Tuning a nanobody against a PqqD family protein

An exposed strand poses a double chemical problem: its backbone offers hydrogen bonds that require precise alignment, while its side chains demand partners of suitable shape and polarity. The site on this target, a PqqD family protein from Candidatus Schekmanbacteria, combines tyrosine-bearing strands with helices that mix hydrophobic and acidic residues. All structures and binding outcomes described here come from computation rather than measurement.

Target sequence: MLNNESIVEKNPSILCTELDNEAVLLDLETKCYYGLNEVALQIWNLINGTRKINSIAENICKLFEVAPEKALGSVTKLVKEFEDNGLVTVKSSSGNKPE

Starting nanobody: EVQLVESGGGLVQPGGSLRLSCAASGRDFIVISMGWYRQAPGKGRELVAGIEVLGGSTGYADSVKGRFTISRDNAKNTLYLQMNSLRPEDTAVYYCAFRILDRLGSLTPSKEYWGQGTLVTVSS

Here is the predicted structure of the unmutated complex.
């Protein structure tokens, strides 16, 4: 479950080719291609395996001068899309979830 | 919405030539790959020739190497297949296919679009 404290890391099988301020991602395992618009590319570039969702959103808020809650919502939605397509994996900021 | 319009099929004698064309209409898309496929009666659809736009590579089925040439016109988003030294075994419906990124959102998976097909008949 993604929340403000979640940390994600990129799947290492994903190649990113930047085209001006947009990008194409290629998943080498699935051979699927994805397009990233300008904002999505900036979010992708902020994913480093240590930044929380909230921190990514703060950076986006500064870069694009948008309201903090709008930035957080957009970042959270997009990172969920990345996870759903296998482009990132979730790391818990509080460790392993209970079982 | 992207639409593919094919042309150039027809009846030709063995040893003859044909040139197929496939134009992609629409706007605000990025082409990832393009290809020609064919399907003979009672057979599955097979790749004939393809272009990977990112990376700049082309490939051909063994059965057509040296006889067929795939090319494109970037300005018109048009794909071509020059077919020389045609044989009766080349008789098939030929389809063009484009893999395209539509600019619809923040994360857009590519989509594969197909033409309706054009019949090539190689017969005496």
């Amino acid at each position: 479950m993604l929340n403000n404290e979640s940390i994600v890391e990129k799947n290492p099988s994903i190649l990113c080719t930047e085209l001006d301020n947009e990008a194409v991602l290629l998943d080498l395992e699935t051979k699927c291609y994805y397009g990233l618009n300008e904002v999505a590319l900036q979010i992708w570039n902020l994913i480093n395996g240590t930044r929380k969702i909230n921190s990514i959103a703060e950076n986006i808020c500064k870069l694009f001068e948008v309201a903090p809650e709008k930035a957080l919502g957009s970042v959270t939605k997009l990172v969920k899309e990345f996870e759903d397509n296998g482009l990132v994996t979730v790391k818990s900021s509080s460790g392993n979830k209970p079982e | 919405e992207v639409q593919l319009v094919e042309s150039g099929g027809g009846l030709v004698q063995p040893g003859g030539s044909l040139r197929l064309s496939c134009a992609a209409s629409g706007r605000d898309f990025i082409v990832i790959s393009m290809g020609w496929y064919r399907q003979a009666p009672g057979k599955g659809r097979e790749l004939v020739a393809g272009i990977e736009v990112l990376g700049g590579s082309t490939g051909y089925a063994d059965s057509v190497k040296g006889r067929f040439t795939i090319s494109r016109d970037n300005a018109k988003n048009t794909l071509y297949l020059q077919m020389n030294s045609l044989r009766p075994e080349d008789t098939a419906v030929y389809y063009c296919a484009f893999r395209i990124l539509d600019r619809l959102g923040s994360l857009t998976p590519s989509k594969e679009y197909w033409g309706q097909g054009t019949l090539v008949t190689v017969s005496s």

Residues are numbered sequentially along each chain, not by an antibody scheme. Replacements are always in the binder, and each variant is built on and compared with the reference, the best design so far. Initially, binder residues 106, 108 and 110 in CDR3 pair with the backbone of target Asn37, Gly35 and Tyr33.

1. The T108I variant should bind the target less tightly than the reference. Binder Thr108 in CDR3 makes a backbone hydrogen bond with target Gly35, whereas the isoleucine variant cannot be placed confidently. Both side chains branch at the beta carbon, so the loss of polarity is a likelier cause than branching. Threonine stays.

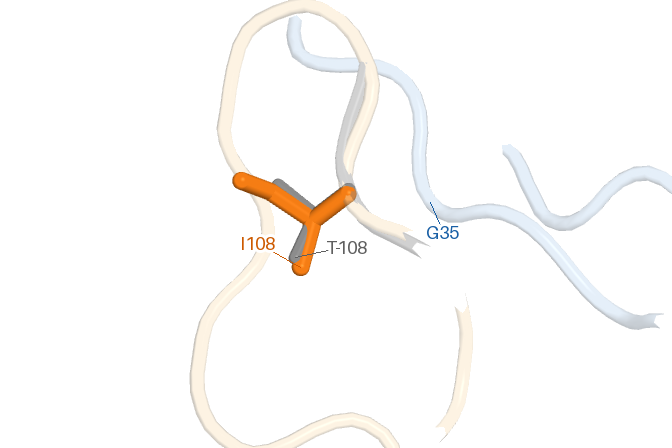
T108I beside target Gly35, with the old side chain gray, the new one orange and target residues blue. Only one of the repeated predictions is pictured each time, with dashes for its possible hydrogen bonds; the discussion ignores those that don't recur across predictions.

2. As long as L107E is included, the binder is predicted to underperform the reference by a wide margin. Leu107 in CDR3 nestles among target Tyr34, Glu81, Phe82 and Leu87. The variant has no reliable structure, but glutamate would presumably bury a charge in a largely hydrophobic pocket, next to the like-charged Glu81. Leucine stays.

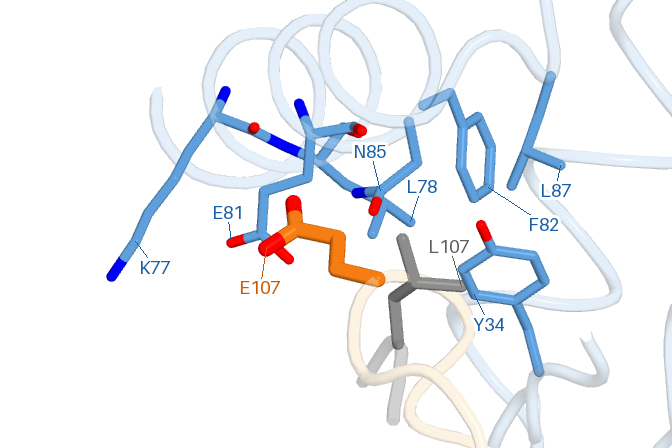
L107E overlaid on the earlier pose, with target Tyr34, Glu81, Phe82 and Leu87.

3. I30R leaves the nanobody a stronger binder, by prediction. Ile30 in CDR1 only grazes target Glu22, while arginine forms a salt bridge with it and lies against target Leu19. A long hydrocarbon stem ending in a positive charge plausibly suits this pair of neighbors. Binder Ser110 also gains a hydrogen bond to the backbone of target Tyr33. This variant becomes the reference.

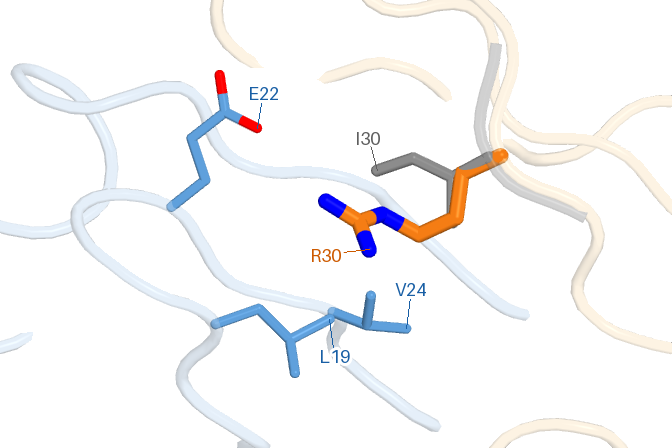
I30R with target Leu19, Glu22 and Val24.

4. The S110Q variant is expected to bind the target better. Glutamine in CDR3 preserves serine's hydrogen bonds and packing with target Tyr33, and extends the packing to target Cys32. Elsewhere, binder Leu101 gains contact with Tyr33, while binder Ile32 loses target Val24. The benefit probably comes from covering more of the strand while remaining polar. Gln110 is carried forward.

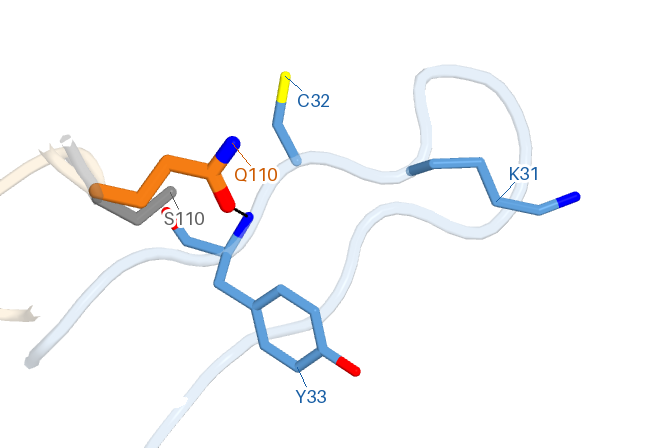
S110Q with target Lys31, Cys32 and Tyr33.

5. The variant combining R30L, G105R and S106N should bind less tightly than the reference. Leu30 gives up arginine's salt bridge and packing, merely brushing target Leu19 and Val24. In CDR3, Arg105 makes only glancing contact with target Asn37 and Glu81, while Asn106 keeps serine's hydrogen bonds to Asn37 and adds packing. Losing Arg30 is a plausible cause, though the effects cannot be separated. The reference is unchanged.

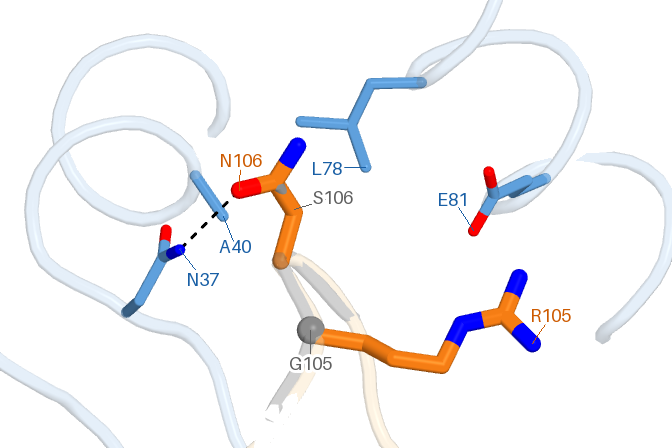
S106N and G105R with target Asn37, Ala40, Leu78 and Glu81.

6. With S106D and T108N included, the binder is predicted to outbind the reference. Asp106 retains the hydrogen bonds to target Asn37 and now also packs against it. Asn108 keeps the backbone bond to target Gly35 and, like threonine, is polar. The closer fit at Asn37 may help, but neither replacement can claim the gain alone. Both enter the reference.

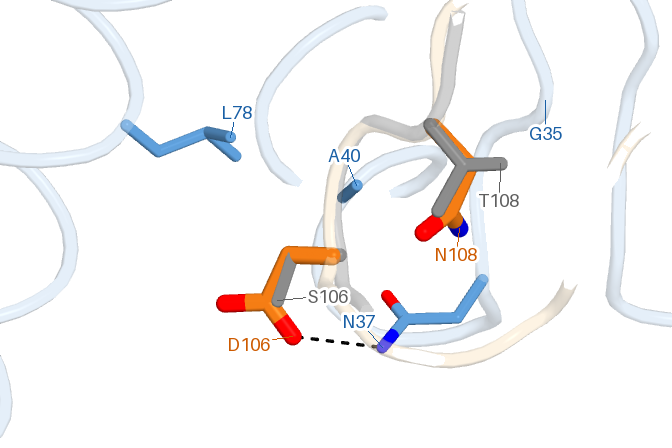
S106D and T108N with target Gly35, Asn37, Ala40 and Leu78.

7. L54I leaves the nanobody about as good a binder in the model. Leu54 in CDR2 rests on target Val24 and Tyr33, whereas isoleucine keeps only Tyr33. The missing contact has little apparent cost, suggesting that this position tolerates some variation in hydrophobic shape. The reference keeps leucine.

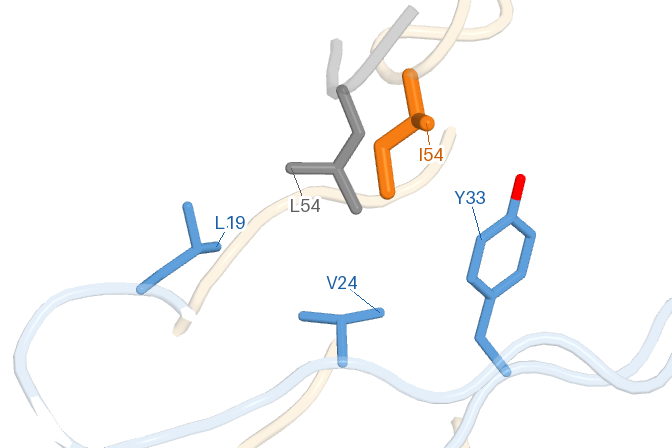
L54I with target Leu19, Val24 and Tyr33.

8. The variant with E52N, L101I and L107I is computed to bind the target worse. In CDR2, Glu52 has only a faint contact with target Tyr33, and asparagine has no persistent contact at all. Ile101 in CDR3 keeps leucine's packing on target Val24, Tyr33 and Tyr34 and adds Gly35. Ile107 trades target Tyr34 and Leu87 for Leu36 and Leu78, and binder Asp106 also reaches Leu78. These mixed changes do not clearly explain the decline, and none is kept.

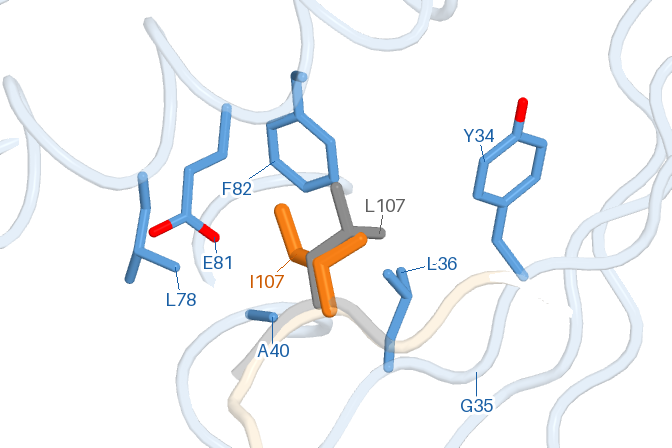
L107I with target Tyr34, Leu36, Leu78, Glu81 and Phe82.

9. The R103K variant should bind about as well as the reference. Lysine reproduces the salt bridge between this CDR3 position and target Glu22. A positive charge on a flexible side chain seems sufficient, with no evident need for arginine's broader guanidinium group. Arg103 remains in the reference.

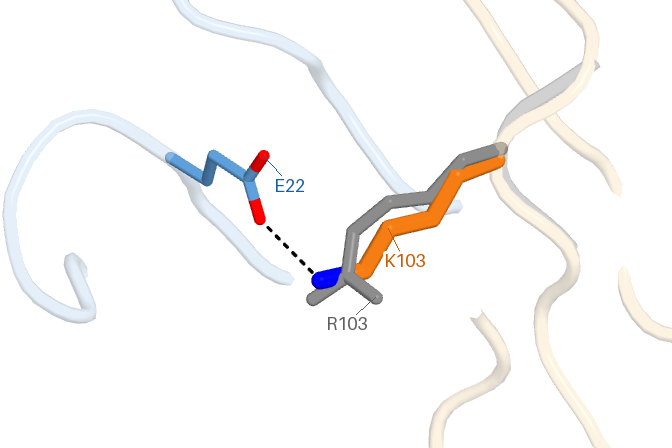
R103K with target Glu22.

10. As long as I32E, G105S and L107V are included, the binder is expected to fall far behind the reference. Before the change, Ile32 packs against target Tyr33, Gly105 skims target Asn37 and Leu107 fills its pocket. Afterward, the binding arrangement is uncertain. Glutamate may be a poor partner for the ring, valine may underfill the pocket, and serine may restrict a bend that glycine allows. All three are discarded.

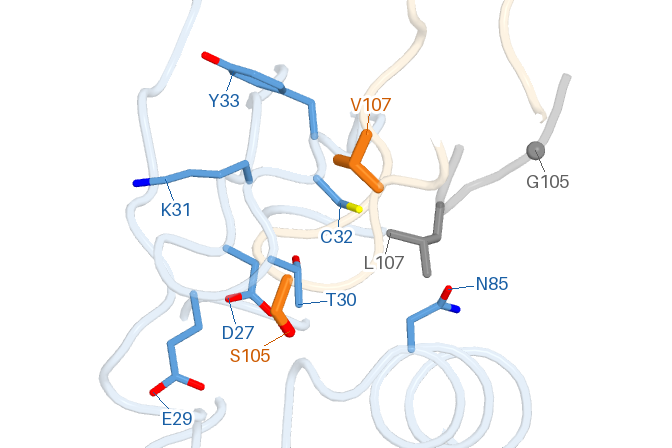
L107V and G105S overlaid on the earlier pose, with target residues including Lys31, Cys32, Tyr33 and Asn85.

11. I32V, L54I and D106N together make the nanobody a stronger predicted binder. Val32 keeps the packing on target Tyr33, Ile54 adds target Thr17 to leucine's contacts with Val24 and Tyr33, and Asn106 preserves aspartate's interactions with target Asn37. Two unchanged binder residues gain hydrogen bonds: Glu52 to Tyr33, and Arg99 in CDR3 to the backbone of target Lys31. Since L54I alone makes little difference, the gain appears to need one or both of the other replacements. This becomes the reference.

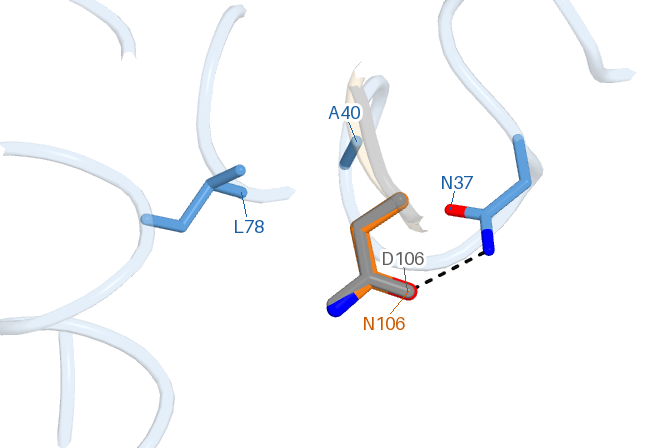
D106N with target Asn37, Ala40 and Leu78.

12. The variant with N106P, L107I and Q110S binds the target worse in the prediction. Pro106 retains the backbone bond to target Asn37 but loses the other interactions with it, touching target Leu78 instead. Ile107 again shifts toward target Leu36 and Leu78, and Ser110 loses target Cys32. Binder Arg30 recovers its salt bridge to target Glu22, which has lapsed in the reference. Reversing the favorable S110Q replacement probably contributes to the decline, and proline may add to it. The reference stands.

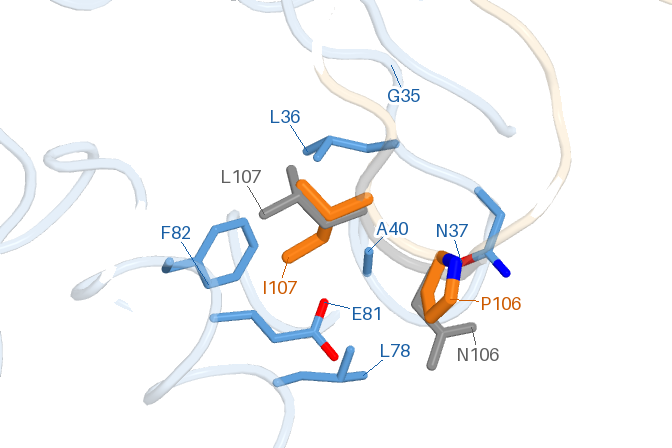
L107I and N106P with target Leu36, Asn37, Leu78, Glu81 and Phe82.

13. The variant carrying E52D, I54V and R99N should bind less tightly than the reference. Asp52 still hydrogen-bonds to target Tyr33. Val54, however, keeps only Tyr33 and loses target Thr17 and Val24, while Asn99 loses both arginine's bond to target Lys31 and its packing on Tyr33. All three side chains are shorter, so reduced reach, particularly at 54 and 99, is a reasonable inference. None is adopted.

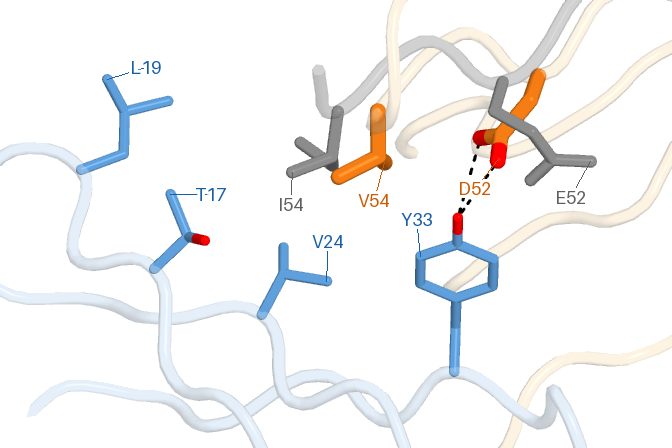
I54V and E52D with target Thr17, Leu19, Val24 and Tyr33.

14. With R30D, L101Q and G105F included, the binder is predicted to underperform the reference badly. Arg30 had covered target Leu19, Leu101 had covered target Val24, Tyr33 and Tyr34, and Gly105 had hardly engaged the target. No dependable pose emerges for the variant. Possible liabilities are a negative charge near target Glu22, a polar amide on a hydrophobic patch and a bulky ring replacing glycine. The reference is retained.

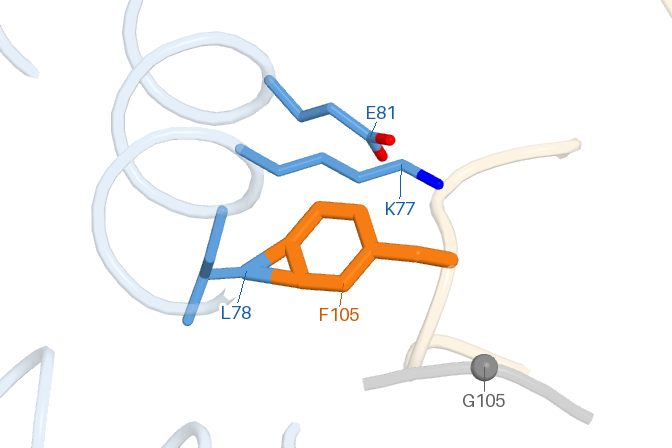
G105F with target Lys77, Leu78 and Glu81.

15. L107I leaves the nanobody a roughly equal binder, by prediction. Isoleucine keeps target Glu81 and Phe82 while exchanging Tyr34 and Leu87 for Leu36 and Leu78, and binder Arg30 regains its salt bridge to target Glu22. The pocket seems to accept either isomer, which suggests that the declines in variants 8 and 12 owe more to the accompanying replacements. Leucine stays.

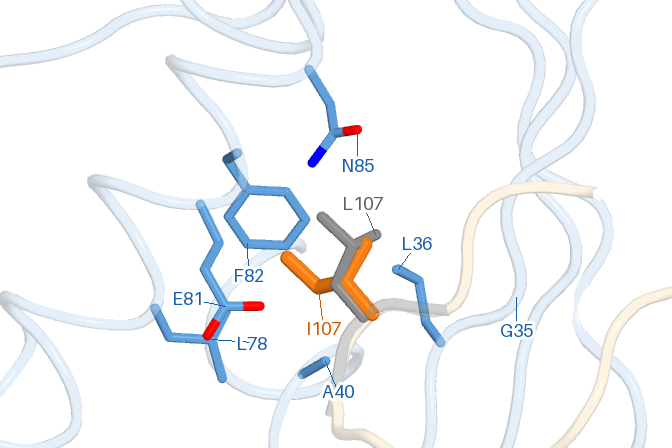
L107I with target Leu36, Leu78, Glu81 and Phe82.

16. The variant with P109M and Q110M is expected to bind the target far worse. In the reference, Pro109 in CDR3 sits against target Tyr34, and Gln110 packs and hydrogen-bonds along the target strand. The variant's placement is too uncertain to assign contacts. Removing proline may loosen the paired segment, and methionine lacks glutamine's polar amide, but either change could be responsible. Neither is kept.

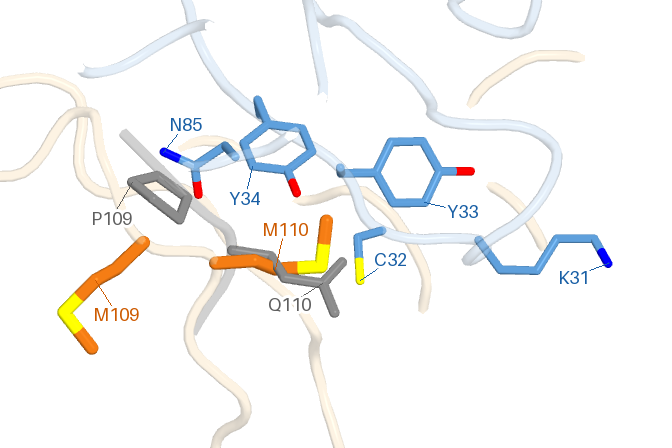
Q110M and P109M overlaid on the earlier pose, with target Lys31, Cys32, Tyr33 and Tyr34.

The best design overall is variant 11, which differs from the start by I30R, I32V, L54I, S106N, T108N and S110Q. Its interface is modelled with confidence, and its predicted binding is far better than that of the starting nanobody.

Final nanobody: EVQLVESGGGLVQPGGSLRLSCAASGRDFRVVSMGWYRQAPGKGRELVAGIEVIGGSTGYADSVKGRFTISRDNAKNTLYLQMNSLRPEDTAVYYCAFRILDRLGNLNPQKEYWGQGTLVTVSS

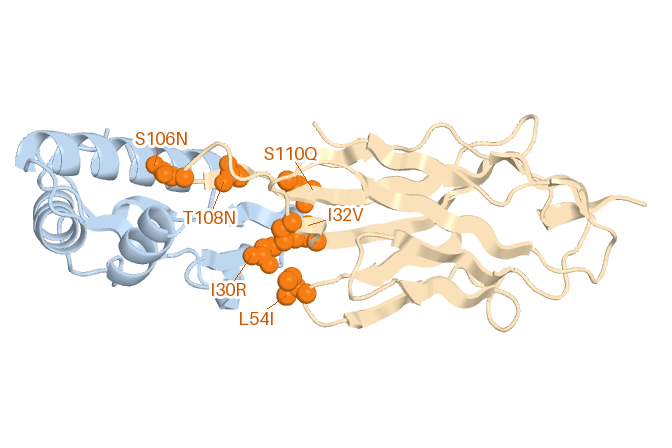
The final complex, with the target pale blue, the binder pale orange and side chains that differ from the start as orange spheres.

For this target, the predictions favor a CDR3 that pairs with the backbone at Tyr33, Gly35 and Asn37 while filling the pocket beside Phe82. In the binder, that means asparagine or aspartate at 106, leucine or isoleucine at 107, a small polar residue at 108, proline at 109 and glutamine at 110.

Around target Val24 and Tyr33, they favor aliphatic side chains at binder positions 32, 54 and 101, supported by hydrogen bonds from Glu52 and Arg99. Near target Leu19 and Glu22, they favor arginine at 30, although its salt bridge comes and goes, and either arginine or lysine at 103.

The clearest things to avoid are glutamate at 107 and isoleucine at 108. Evidence from combined replacements is less direct, but it also argues against acids at 30 and 32, a polar residue at 101, shorter side chains at 54, 99 and 107, and replacing Gly105 or Pro109.